Target, a 3D domain-containing protein from bacteria: MLVMATAYSSTVWQTDDTPFVTAAGTSVRDGIIANNMLPFGTRIRIPDLYGDKIFVVEDRMHKRKGGYQIDIWFPEYWQAKNFGAQTTLIEILGG
Starting binder, an 82-residue helical minibinder: ETLEELFDEIAELAKKLDDPEVRAMFSDLLAMMRRLLKNDDASAAEFFRALDDLADEYDDEYDEIFDLLYEFMEAFFEERNR

The site on the target combines strand residues (M1, L2, V3, M4, T6, A7, Q69, D71, Q86 and T87) with loop residues (R64, K65, G66, G67, Y68 and A85). It therefore offers a greasy patch around L2 and M4, a basic corner at R64 and K65, and exposed loop backbone.

The starting binder meets this site with helices 3 and 4. Binder F77 lies against target L2, V3, M4, Y68 and T87, and binder F48 against M4 and Q69. Binder D52 forms a salt bridge with target K65, while D63 and D67 do so with R64. Binder E74 hydrogen-bonds to the backbone of target G67 and Y68, and binder N81 to that of L2.

The structures and the effects on binding described here are all computed; none has been measured. Each round starts from the current lead, the best design so far.

### Round 1: F48V and D52R

Two replacements on helix 3 are made together. F48 packs against target M4 and Q69, and D52 pairs with target K65. Regarding the target, the F48V, D52R variant is predicted to be a better binder than the starting design, and it becomes the current lead. V48 keeps M4 and now reaches target Q86 and T87. R52 gives up the salt bridge, packs on target T6 and A85, and hydrogen-bonds to the backbone of G84. The longer arginine probably helps by reaching this loop, but the two effects cannot be separated.

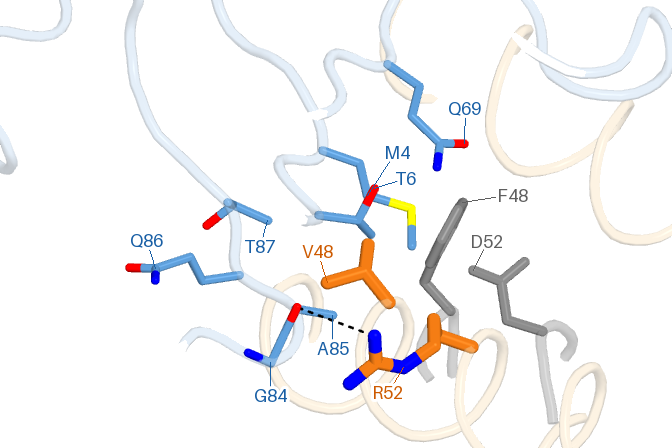
Binder replacements D52R and F48V, with old side chains in gray, new ones in orange and target residues M4, T6, Q69, G84, A85, Q86 and T87 in blue. Each close-up shows one of several predicted models, with close polar atoms joined by dashes; the text goes by what most predictions agree on, which may be fewer bonds.

### Round 2: F77E

This single replacement is on helix 4, where F77 sits on the target's hydrophobic patch of L2, V3 and M4, flanked by Y68 and T87. For binding to the target, F77E is predicted to be strongly unfavorable, and the current lead stays. The model no longer places the complex with confidence, so no new contacts can be read. The likely reason is that glutamate brings a negative charge to a surface that offers it mostly nonpolar neighbors.

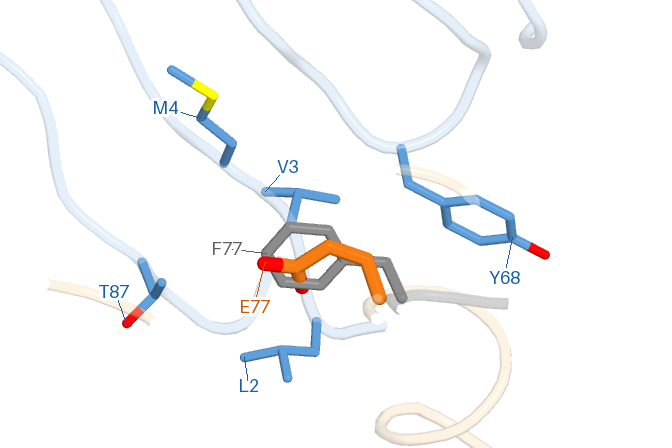
Binder replacement F77E, laid onto the earlier design's pose, with target residues L2, V3, M4, Y68 and T87.

### Round 3: R49Q, R52N, Y70I and N81D

Four replacements span helices 3 and 4. In the current lead, R49 only grazes target A85, and R52 packs on T6 and A85 and bonds to the backbone of G84. Y70 covers target R64 and K65, while N81 touches M1, L2 and Y68 and bonds to the backbone of L2. The variant's engagement with the target likely fades, by a large margin, and the lead is unchanged. The binder shifts in its predicted pose. Q49 gains M4, N52 turns to target K65 and Q69, I70 keeps only R64, and D81 loses L2's side chain and Y68. Unchanged D67 also loses its salt bridge with target R64. That lost charge pairing may contribute, but no single replacement can be blamed.

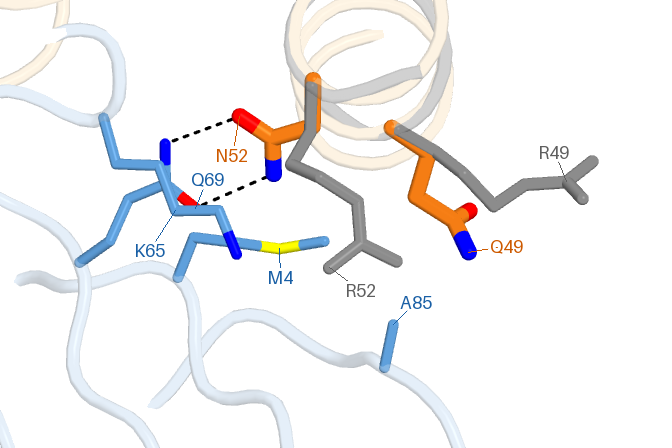
Binder replacements R52N and R49Q, with the old binder laid onto the new pose and target residues M4, K65, Q69 and A85.

### Round 4: R49Y, D63E, F66A and D67Y

R49 and F66 have only marginal contact in the current lead, with target A85 and R64 respectively. D63 and D67 each form a salt bridge with R64. In terms of binding the target, the four replacements together presumably make the binder inferior to the current lead, which is retained. Y49 packs on A85, but E63 and A66 have no steady contact with the target, and Y67 only brushes R64. The basic R64 is left without either acidic partner, a plausible reason for the decline, though the round does not isolate it.

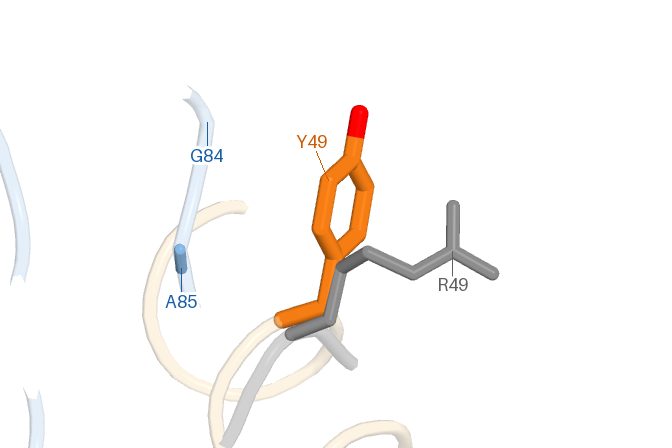
Binder replacement R49Y, with target residues G84 and A85.

### Round 5: E1M, L3M, F66Y and F77M

E1 and L3, near the start of the chain, have no steady contact with the target. F66 lightly touches target R64, and F77 fills its place over L2, V3, M4, Y68 and T87. Regarding the target, this variant is predicted to be a better binder than the current lead, and it takes over that role. M1 and M3 still touch nothing steadily. Y66 now packs on R64, and M77 keeps all of F77's partners except T87. Nearby, binder R49 settles on target A85 and R80 on L2. Methionine is also nonpolar, which probably lets it serve at position 77, but the gain belongs to the set as a whole.

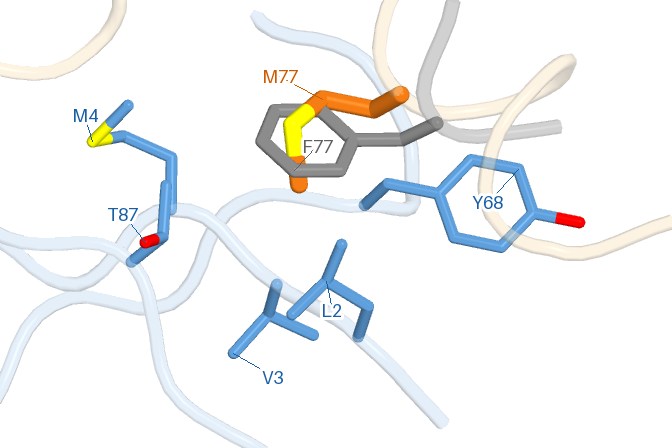
Binder replacement F77M, with target residues L2, V3, M4, Y68 and T87.

### Round 6: A44L, R52K, D67E and E78P

A44 lies close to target M4 and T87 with little real contact. R52 packs on T6 and hydrogen-bonds to the backbone of A7 and G84, D67 holds R64 through a salt bridge, and E78 packs on Y68. For binding to the target, the combination is predicted to be strongly unfavorable, so the current lead stands. No reliable arrangement of the complex emerges, and the contacts cannot explain the result. Proline at position 78 is one suspect, since it tends to disrupt a helix, but it is not tested alone here.

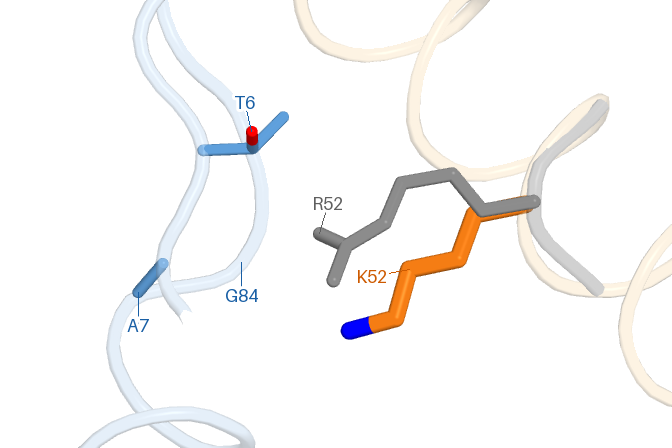
Binder replacement R52K, laid onto the earlier design's pose, with target residues T6, A7 and G84.

### Round 7: A44E, R52L, D67N and E74D

Three of these positions, A44, R52 and D67, have the roles just described. The fourth, E74, packs on target G66 and Y68 and hydrogen-bonds to the backbone of G67 and Y68. The variant's engagement with the target likely weakens greatly, and the current lead is kept. E44 packs on T87, but L52 only skims T6 and K65, and N67 has no salt bridge with R64. D74 retains G66 and the backbone of G67 but loses Y68. Aspartate's shorter side chain may account for that last loss; the overall drop cannot be assigned to one replacement.

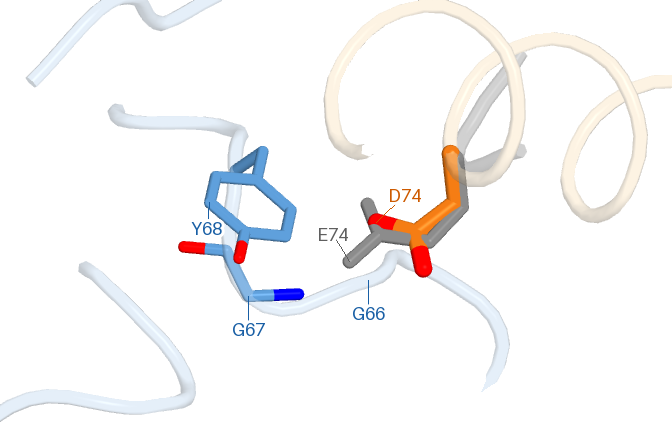
Binder replacement E74D, with target residues G66, G67 and Y68.

### Round 8: E78M

E78, on helix 4, packs against target Y68 in the current lead and forms no salt bridge. In terms of binding the target, E78M presumably leaves the binder on par with the current lead, which is not replaced. M78 packs on the same tyrosine. The charge at this position therefore seems to matter little, probably because either side chain is long enough to lie against the aromatic ring.

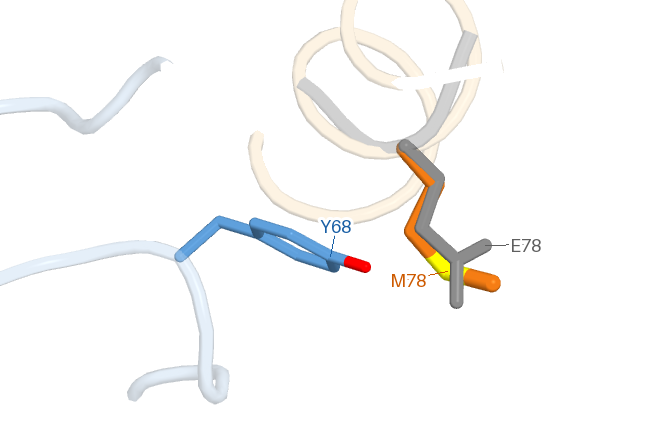
Binder replacement E78M, with target residue Y68.

### Round 9: R49K

R49, on helix 3, packs on target A85 and hydrogen-bonds to its backbone. Regarding the target, the R49K variant is predicted to be about as good a binder as the current lead, which remains in place. K49 still packs on A85 but no longer makes the hydrogen bond. Lysine keeps the positive charge and much of the length, which may be enough at this edge of the interface.

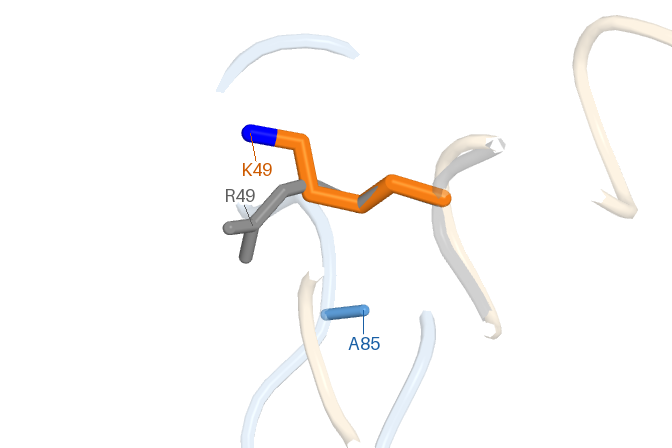
Binder replacement R49K, with target residue A85.

### Round 10: V48L

V48, on helix 3, packs on target M4 and A85. For binding to the target, V48L is predicted to have no clear effect, and the current lead is not displaced. L48 keeps both partners and adds T6, while binder E74 loses its hydrogen bond to the backbone of Y68. Valine and leucine are both nonpolar and differ modestly in size, which likely explains why they are interchangeable here.

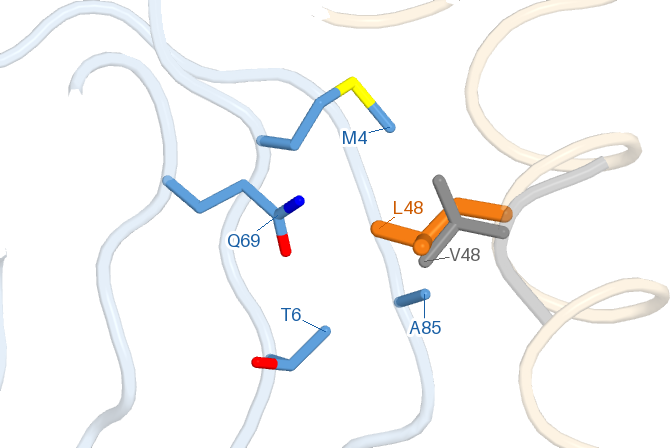
Binder replacement V48L, with target residues M4, T6, Q69 and A85.

### Round 11: D67W and N81F

Both replacements put a large aromatic residue on helix 4. D67 packs on target R64 and forms a salt bridge with it. N81 packs on L2 and Y68 and hydrogen-bonds to the backbone of L2. The variant's engagement with the target likely fades severely, and the current lead carries on. The predicted complex is too uncertain for new contacts to be read. Neither aromatic side chain can replace the lost acidic charge, which may be part of the cause, but the two replacements are not separated.

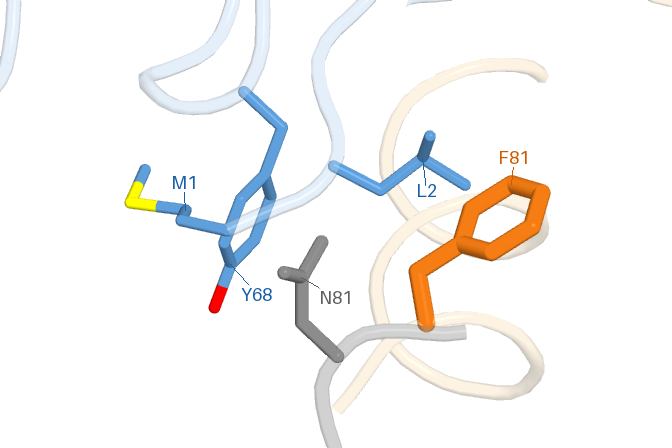
Binder replacement N81F, with target residues M1, L2 and Y68.

### Round 12: R52P

R52 packs on target T6, and its side chain hydrogen-bonds to the backbone of A7 and G84. In terms of binding the target, R52P presumably makes the binder far inferior to the current lead, which is retained. P52 packs on M4 and A85 instead, and neighboring R49 loses its hold on A85. Since proline fits poorly within a helix, the likely cause is a local distortion of helix 3.

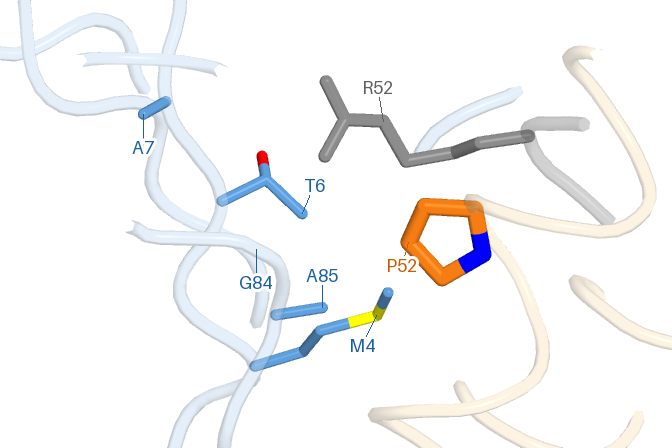
Binder replacement R52P, with target residues M4, T6, A7, G84 and A85.

### Round 13: M73L

M73 faces the target from helix 4 but has only slight contact with M4. Regarding the target, the M73L variant is predicted to be a better binder than the current lead, and it becomes the new one. L73 packs on M4 and Q69, and binder Y70 also gains Q69. Leucine is as greasy as methionine but less flexible, so it may hold its place against M4 more readily. As the only replacement, M73L accounts for the predicted gain.

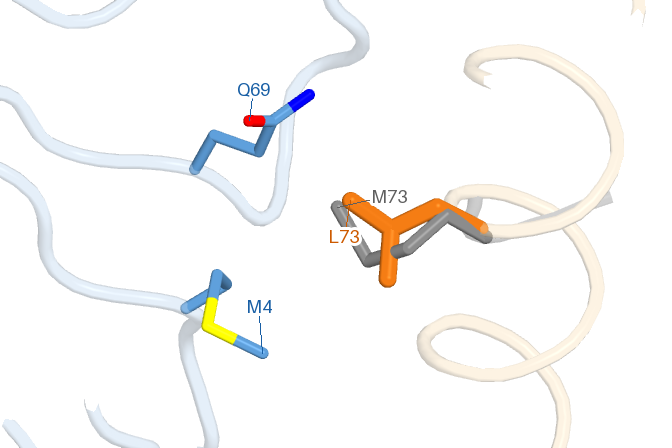
Binder replacement M73L, with target residues M4 and Q69.

### Round 14: R52E

In the current lead, R52 packs on target T6 and hydrogen-bonds to the backbone of A7. This replacement reverses its charge. For binding to the target, R52E is predicted to make no clear difference, and the lead does not change. E52 forms a salt bridge with target K65 and a hydrogen bond with Q69, while binder D53 pairs with target K81. Binder Y70 and L73 both lose Q69. The new charge pairs probably offset the contacts given up.

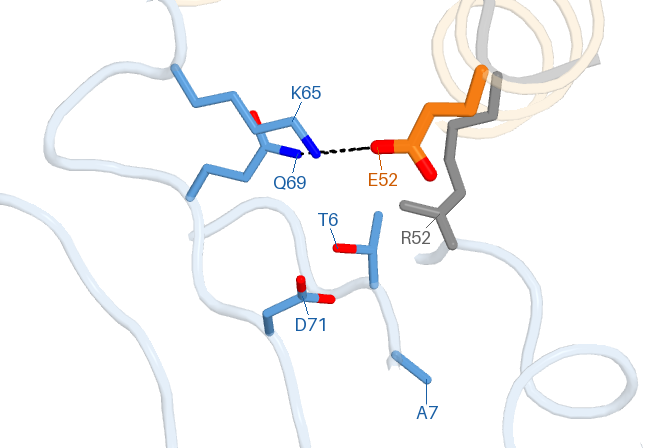
Binder replacement R52E, with target residues T6, A7, K65, Q69 and D71.

### Round 15: A44L

A44 sits on helix 3, close to target M4 and T87 but barely in contact with them. The variant's engagement with the target likely drops sharply, and the current lead is kept. L44 does pack on T87, yet binder R52 loses T6. The larger side chain probably does not fit well in so close a space, and the added contact does not make up for it.

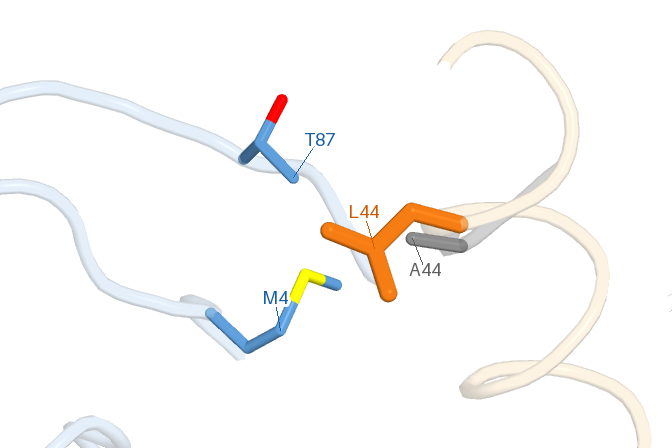
Binder replacement A44L, with target residues M4 and T87.

### Round 16: A44R and R52E

A44 again lies near target M4 and T87, and R52 rests on T6 and bonds to the backbone of A7. In terms of binding the target, the pair presumably makes the binder far inferior to the current lead, which stays. R44 packs on and hydrogen-bonds to T87, and E52 pairs with K65, but binder R49 loses its bond to the backbone of A85 and L73 loses M4. Since R52E alone is predicted to be neutral, suspicion falls on the bulk of R44, or on the two acting together.

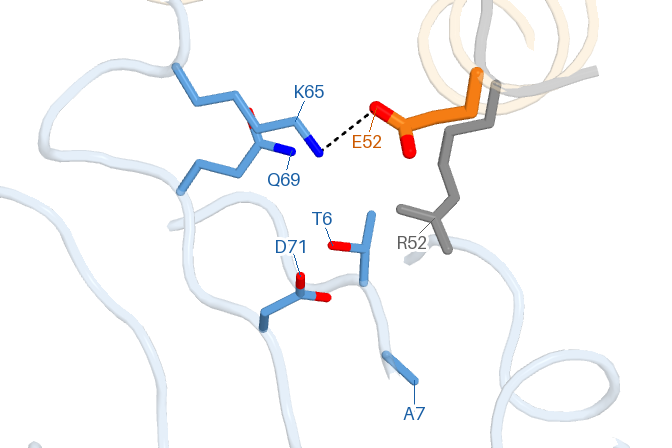
Binder replacement R52E, made alongside A44R, with target residues T6, A7, K65, Q69 and D71.

### Round 17: R52M, D60N, Y70D and E74N

R52 has the same contacts as in the previous round, and D60 has none that are steady. Y70 packs on target R64, K65 and Q69, and E74 holds G66, Y68 and the backbone of G67 and Y68. Regarding the target, this variant is predicted to be a far worse binder than the current lead, which is kept. No confident complex is predicted, so the contacts do not show why. The loss of Y70's broad aromatic surface may contribute, though the replacements are tested only together.

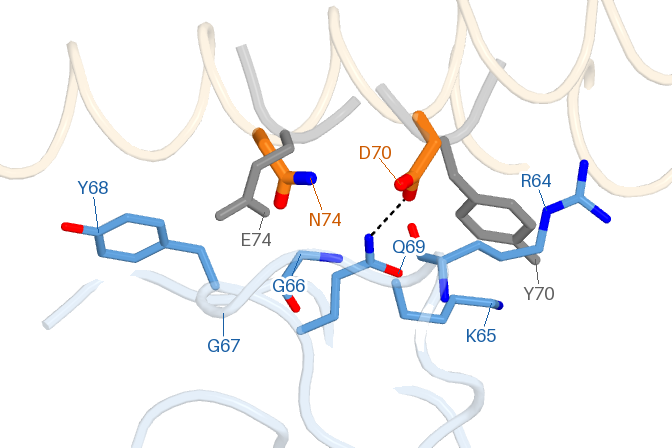
Binder replacements E74N and Y70D, with target residues R64, K65, G66, G67, Y68 and Q69.

### What this target wants from a binder

The best design overall is the lead from round 13. It differs from the starting binder by E1M, L3M, F48V, D52R, F66Y, M73L and F77M, and is predicted to bind far better.

Final design: MTMEELFDEIAELAKKLDDPEVRAMFSDLLAMMRRLLKNDDASAAEFVRALRDLADEYDDEYDEIYDLLYEFLEAFMEERNR

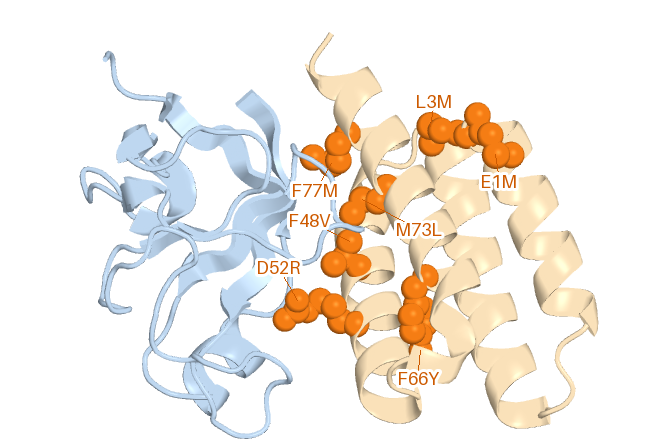
The whole final complex, with the target in pale blue, the binder in pale orange and the side chains that differ from the start as orange spheres.

The predictions favor a nonpolar core on the binder facing target L2, V3 and M4. Position 77 needs a large nonpolar side chain: phenylalanine and methionine both appear in leads, whereas glutamate alone is severely unfavorable. Leucine is preferred to methionine at 73, and valine and leucine serve equally at 48. Position 44 should stay small, since leucine alone is costly there and both charged replacements appear only in failing combinations.

Around this core, the binder's acids at 63 and 67 suit target R64. Their removal always coincides with other replacements, so their importance is inferred rather than isolated. The same caution applies to Y70 over R64 and K65, E74 at the G66 to Y68 loop, and N81 at the backbone of L2: keeping them is the safer choice.

Some positions are more tolerant. Position 52 accepts arginine or glutamate, which find different partners, but not proline. Position 49 accepts arginine or lysine, and 78 accepts glutamate or methionine. Above all, the predictions advise against charge in the nonpolar core, bulk at position 44 and proline within helix 3. They also show that an added contact does not by itself make a better binder.